Fitting a nanobody to opine dehydrogenase

A protein surface that mixes hydrocarbon with polar groups poses a chemical problem: covering the hydrocarbon releases water favorably, but burying a polar group costs energy unless it finds a new partner. We examine this balance with a nanobody directed at opine dehydrogenase from Synergistales.

Target sequence: MIVHCAAVLLNIGRIESTQGDFRFYCDGVTPTVGKLQELMDSERVAVGKAYGMNLERATEWVKKTYPVQGNSMHELLSKNPIYAGHGADAPKQVRHRYITEDVPNLLVPVVSFARAAGVETPIIDSVITLLSSLTDEDYLETGRNFSCLGLQGLGAQEVLNFVNCGERR

Starting nanobody: EVQLVESGGGLVQAGGSLRLFCAASGFTVSDYLMAWLRQAPGKRREWVALIFVGGVKKYADSVKDRFTISRDNAKNTVSLQMNSLKPEDTAIYFCARLIPGQRALWGQGTQVTVSS

This is the structural model for those sequences.
């Protein structure tokens, strides 16, 4: 899901200073880190809504997937029994799949859908910009934008017409 | 668990027709943007047809007027009717569910081979 890179971004110093010697969810997803995850997820859900999709919130997905209770990503991830035990160590370095795979493959497509529908995603845009700069990558160029998804040639106006009006009989 | 399974591929002579099917489980196809894509040997994956939640359909120029995407909500399937097939339509055809912020869900693909 799109929540891993937020936890990496807000724990970069800890990842580097400890070489990932902390529990990624139990220690790393504090209330404020969880808030960033929720802000990003709200933007993703809004983009989906613009396309007629009622996407499941990350909090609801976690509650359906695991035997956990809570009202925030912090509560749901830090108390998750899968992650509270052993083996849930943080990434040992910043250039980890939670960045190098998740940004180009998960976040960039959200931005592509958002731009085509005229939906603003300032939080996701900022996370992509920061992580791209910090890893010396251009994820917006190399990620799963419309060209990389095989959607080249789909006009933004056609998408906006779908979003705003839907097909009428 | 969510899954897509393609079927209906095979060998056909140029000018012929095939109908591909994509069976979905674990989700409702009418709630999502669904697509057919294809990949020929040594080439990049390219989109073929899209069907939007509201039922609007879009086609790549190379298949326009020859291919028709549709869905059957009762069977929870998406299909691709392919007419007037050409050798350049030879590819593995994939069904996909596209969701902002999630990895695209793909089937295993079904081979279509068009002989001259």

All structures and outcomes here are computed, not measured. Numbering runs sequentially along each chain, without an antibody scheme. Each candidate is compared with the parent sequence, the best design up to that point.

We begin with asparagine in place of Gly54, in the binder's CDR2 loop. The predicted consequence is stronger binding. Neither residue touches the target consistently, so contacts do not explain the gain. Asn54 is carried forward.

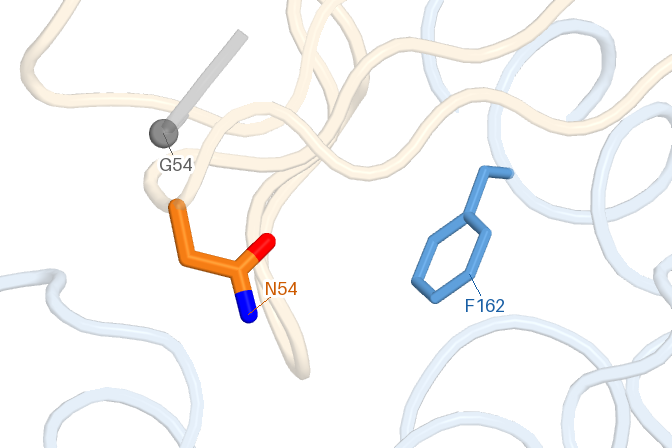
Asparagine in place of Gly54 near target Phe162, with the old residue gray, the new one orange and the target blue. Throughout, dashed lines are the polar contacts of just the one model drawn; the text counts only contacts that most of the models share.

With tyrosine in place of Phe52, also in CDR2, affinity is estimated to be far below the parent's. Phe52 rests against target Tyr51 and Leu151, whereas the variant has no reliable modelled pose. The added hydroxyl may be hard to accommodate among these largely nonpolar neighbors.

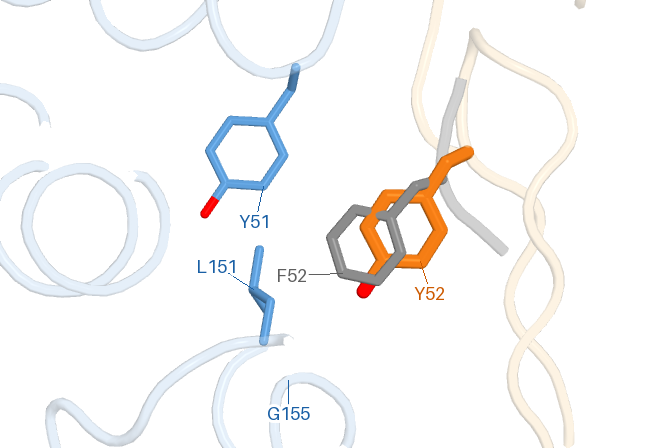
Tyrosine in place of Phe52, with target Tyr51, Leu151 and Gly155.

The next candidate has tryptophan in place of Asp31 in CDR1, isoleucine in place of Val53 in CDR2 and lysine in place of Ile99 in CDR3. Computationally, it binds far less favorably than the parent. Originally, Asp31 grazes target Gly52 and Met53, Val53 meets Gly52, and Ile99 meets Leu55. No convincing complex emerges, and we cannot separate the effects of added bulk and charge.

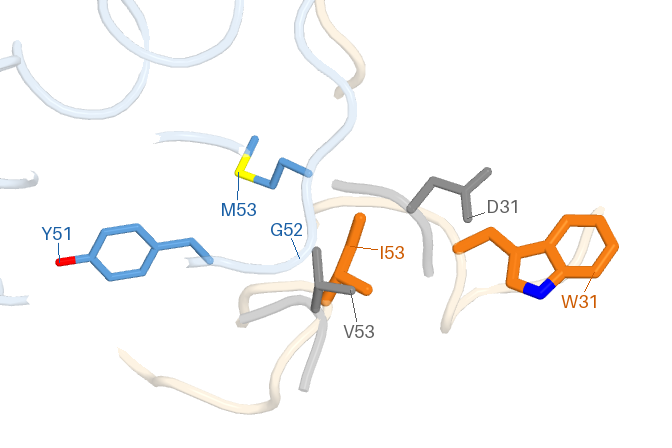
Isoleucine in place of Val53 and tryptophan in place of Asp31, with target Tyr51, Gly52 and Met53.

Now take valine in place of Leu98 and isoleucine in place of Gly101, both in CDR3. The predicted result is greatly weakened binding. In the parent, Leu98 brushes target Met53, while Gly101 lies lightly against a patch including target Ile2, Leu106 and Val110. The variant's placement is uncertain. Isoleucine may crowd a space that suits glycine, though the valine could also be responsible.

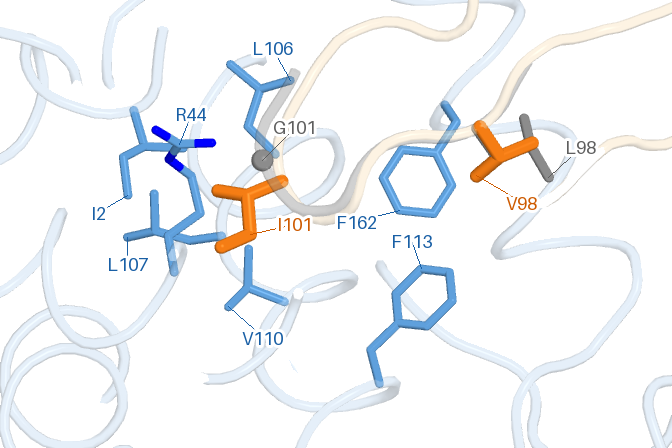
Isoleucine in place of Gly101 and valine in place of Leu98, overlaid on the earlier pose near target Ile2, Leu106, Val110 and Phe113.

For isoleucine in place of Leu33 in CDR1 and threonine in place of Pro100 in CDR3, estimated affinity is lower than the parent's. Both original residues touch target Met53 and Phe113, and the proline also reaches Val47 and Val110. The variant docks differently, with Ile33 against target Tyr51 and Val159, and Thr100 against Met53 and Ala156. The original pair probably fits the hydrophobic surface around Phe113 better.

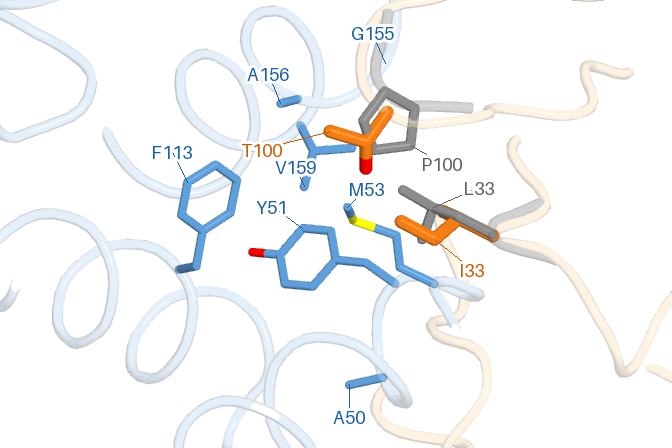
Threonine in place of Pro100 and isoleucine in place of Leu33, with the old binder overlaid on the new pose near target Tyr51, Met53, Phe113 and Val159.

Another candidate carries leucine in place of Asp31, phenylalanine in place of Pro100 and isoleucine in place of CDR3's Ala104. In the calculation it binds much less well than the parent. Asp31 makes only glancing contact and Ala104 nothing lasting, but Pro100 sits within the target's hydrophobic patch. No dependable pose is found. Losing the compact, rigid proline is a plausible cause, though not an isolated one.

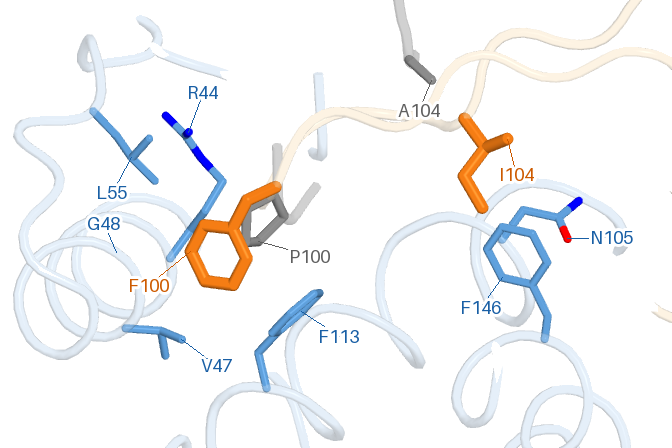
Phenylalanine in place of Pro100 and isoleucine in place of Ala104, with target Val47, Asn105 and Phe113.

Asparagine in place of Val56, in CDR2, is predicted to strengthen binding greatly. Valine has no persistent contact, whereas asparagine hydrogen-bonds to the backbone of target Phe162 and lies against that residue and Gly166. The pose shifts, bringing binder Leu37 onto target Gly150, Trp47 onto Leu154 and Phe52 onto Val163. A small amide can satisfy an exposed backbone group, and here it seems to seat the wider interface too. Asn56 joins the parent sequence.

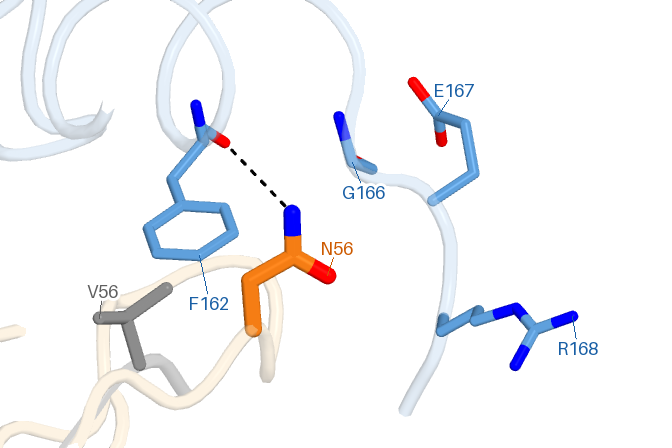
Asparagine in place of Val56, with target Phe162, Gly166 and Arg168.

With glutamate in place of Asp31 and phenylalanine in place of Leu98, estimated affinity exceeds the parent's. Residue 31 remains peripheral. Leu98 now touches target Leu151, but the phenyl ring spans Phe113, Leu149 and Leu151, although binder Trp47 loses its packing against target Gly150. Fuller coverage of this hydrophobic cluster is the likelier source of the gain. Both changes are kept.

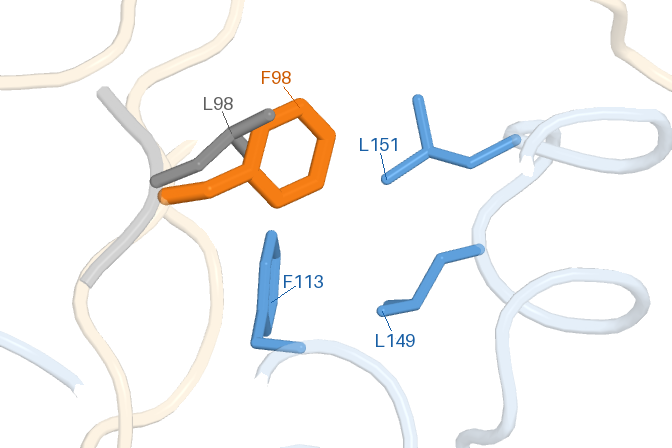
Phenylalanine in place of Leu98, with target Phe113, Leu149 and Leu151.

Consider threonine in place of Asn54 with leucine in place of Phe98. Computationally, this binder compares very unfavorably with the parent. Asn54 by now hydrogen-bonds to the backbone of target Phe162; threonine preserves that bond and adds contact with Val163 and Gly166. Leucine, however, holds Phe113 but lets go of Leu149 and Leu151, and binder Trp47 trades target Leu154 for Gly150. Suspicion falls on the lost ring, without clearing threonine.

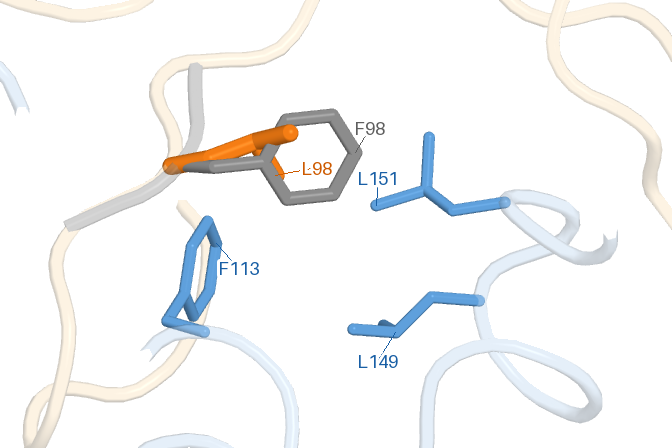
Leucine in place of Phe98, with target Phe113, Leu149 and Leu151.

Histidine in place of Phe98, with aspartate in place of Ile99, has the predicted effect of much weaker binding. The parent's residues cover the target's Phe113 cluster and Leu55, respectively, while the variant settles into no trustworthy pose. Both changes put polar groups where hydrocarbon meets hydrocarbon, so either could be costly.

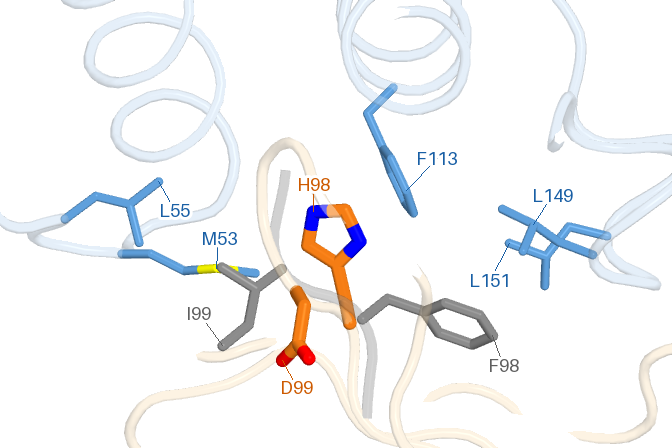
Histidine in place of Phe98 and aspartate in place of Ile99, overlaid on the earlier pose with target Leu55, Phe113, Leu149 and Leu151.

Next come tryptophan in place of Tyr32 in CDR1 and, in CDR3, glutamate in place of Gln102 and leucine in place of Arg103. This variant's estimated affinity is higher than the parent's. Tryptophan keeps tyrosine's contact with target Met53 and extends to Leu55, which binder Ile99 gives up. Leu103 lies against target Leu106, where arginine met Asn105, and residue 102 only skims Leu106 in either form. The added nonpolar contact may outweigh a lost salt bridge between binder Lys58 and target Glu158. All three changes are carried forward, with the credit undivided.

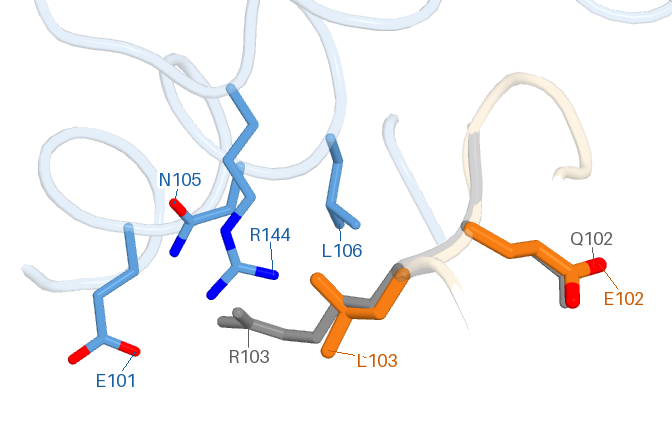
Leucine in place of Arg103 and glutamate in place of Gln102, with target Glu101, Asn105, Leu106 and Arg144.

With histidine in place of Phe98 as the sole change, the binder is computed to fare far worse than the parent. No credible pose replaces the ring's contacts with target Phe113, Leu149 and Leu151. Histidine is thus enough to do the damage: aromaticity apparently does not suffice when the ring is smaller and polar.

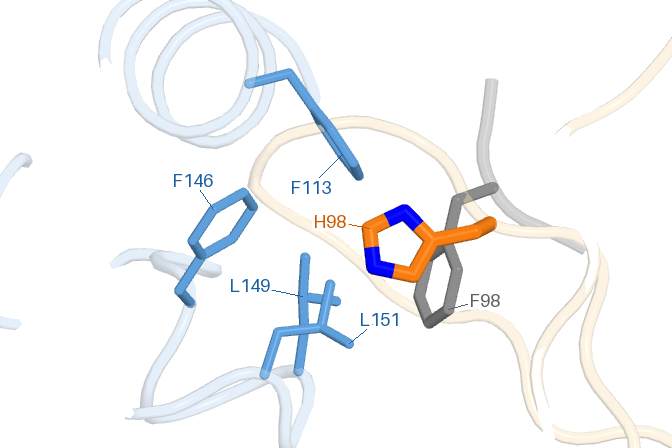
Histidine in place of Phe98, overlaid on the earlier pose with target Phe113, Phe146, Leu149 and Leu151.

The modelled consequence of methionine in place of Phe52 is weaker binding. Phenylalanine now touches target Tyr51, Val159, Phe162 and Val163, while methionine maintains no contact. Binder Asn54 and Asn56 also lose their hydrogen bonds to target Phe162, as does Arg45 to Gln152. Together with the tyrosine result, this suggests a need for a ring that is both rigid and nonpolar.

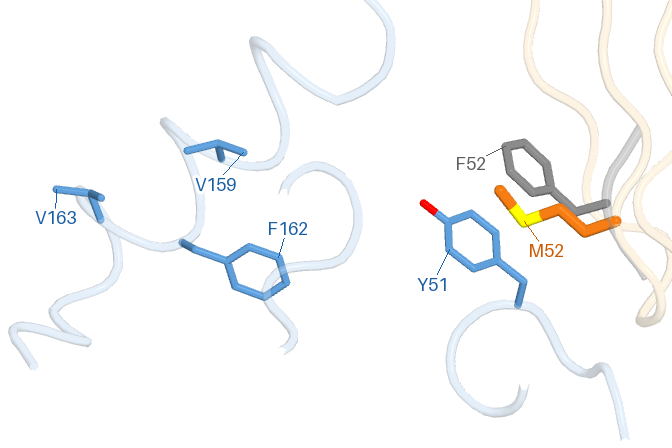
Methionine in place of Phe52, with target Tyr51, Val159, Phe162 and Val163.

For tyrosine in place of Asn56, affinity is estimated to fall far below the parent's. Tyrosine still touches target Phe162 but loses asparagine's backbone hydrogen bond and its contact with Arg168. Binder Phe52 also slips off target Val159 and Val163. The salt bridge from binder Lys58 returns, evidently without compensating.

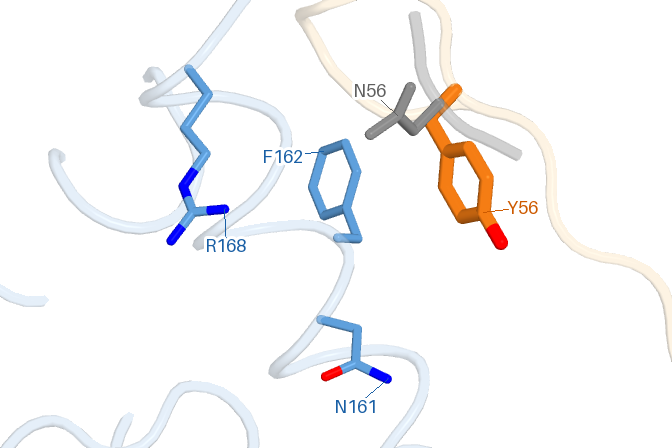
Tyrosine in place of Asn56, with target Asn161, Phe162 and Arg168.

Computationally, the binder with glutamine in place of Asn54 binds less favorably than the parent. The hydrogen bond to the backbone of target Phe162 gives way to a faint touch, and binder Trp47 and Phe52 leave target Leu154 and Val163, respectively. An extra methylene probably puts the same amide out of position.

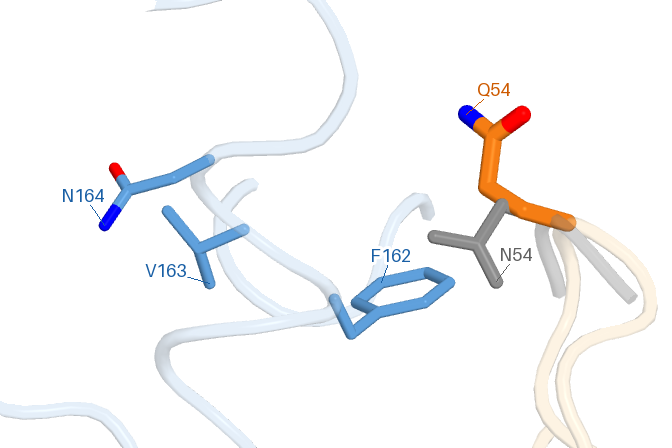
Glutamine in place of Asn54, with target Phe162, Val163 and Asn164.

Lysine in place of Asn56, arginine in place of neighboring Lys57 and leucine in place of Phe98 together are predicted to weaken binding greatly. Lys56 hydrogen-bonds to the backbone of target Asn161 instead of Phe162, residue 57 stays marginal, and Leu98 keeps target Phe113 and Leu151 but misses Leu149. Binder Lys58 regains target Glu158 while losing Leu154. Both the displaced hydrogen bond and the missing ring could contribute.

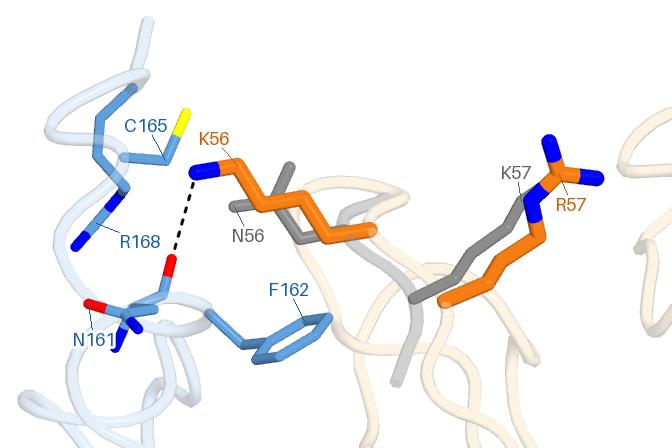
Lysine in place of Asn56 and arginine in place of Lys57, with target Asn161, Phe162, Cys165 and Arg168.

The best design overall carries Glu31, Trp32, Asn54, Asn56, Phe98, Glu102 and Leu103. Its interface is confidently modelled, and it is predicted to bind far better than the starting nanobody.

Final sequence: EVQLVESGGGLVQAGGSLRLFCAASGFTVSEWLMAWLRQAPGKRREWVALIFVNGNKKYADSVKDRFTISRDNAKNTVSLQMNSLKPEDTAIYFCARFIPGELALWGQGTQVTVSS

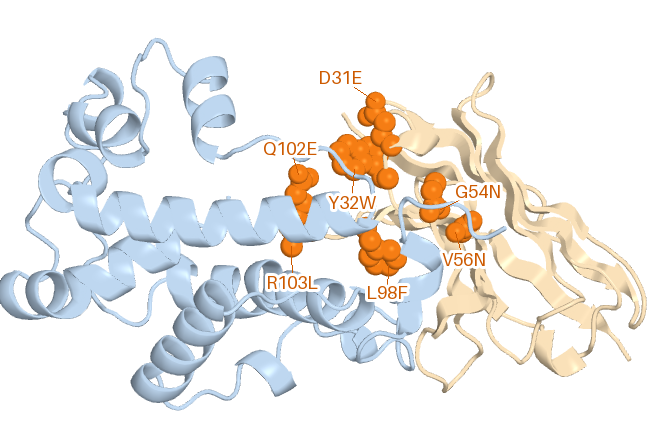
The final complex, with the target pale blue, the binder pale orange and side chains that differ from the start as orange spheres.

For this target, the predictions favor nonpolar rings on the hydrophobic patches and short amides beside the exposed backbone. Binder Phe52 covers target Tyr51, Val159, Phe162 and Val163, and binder Phe98 covers target Phe113, Leu149 and Leu151. Asparagines at binder positions 54 and 56 engage the backbone of target Phe162. Around them, the favored design keeps Leu33 and Pro100 against target Phe113, with Trp32 on Met53 and Leu55, and Leu103 on Leu106, though none of these is tested alone. Framework Arg45 and Trp47, never varied, hydrogen-bond to the target's Gly150 to Gln152 loop.

The predictions argue against tyrosine or methionine at binder position 52, histidine at 98, and longer or bulkier side chains at 54 and 56. More tentatively, they discourage leucine at 98, charge at 99 and added bulk at 100 or 101.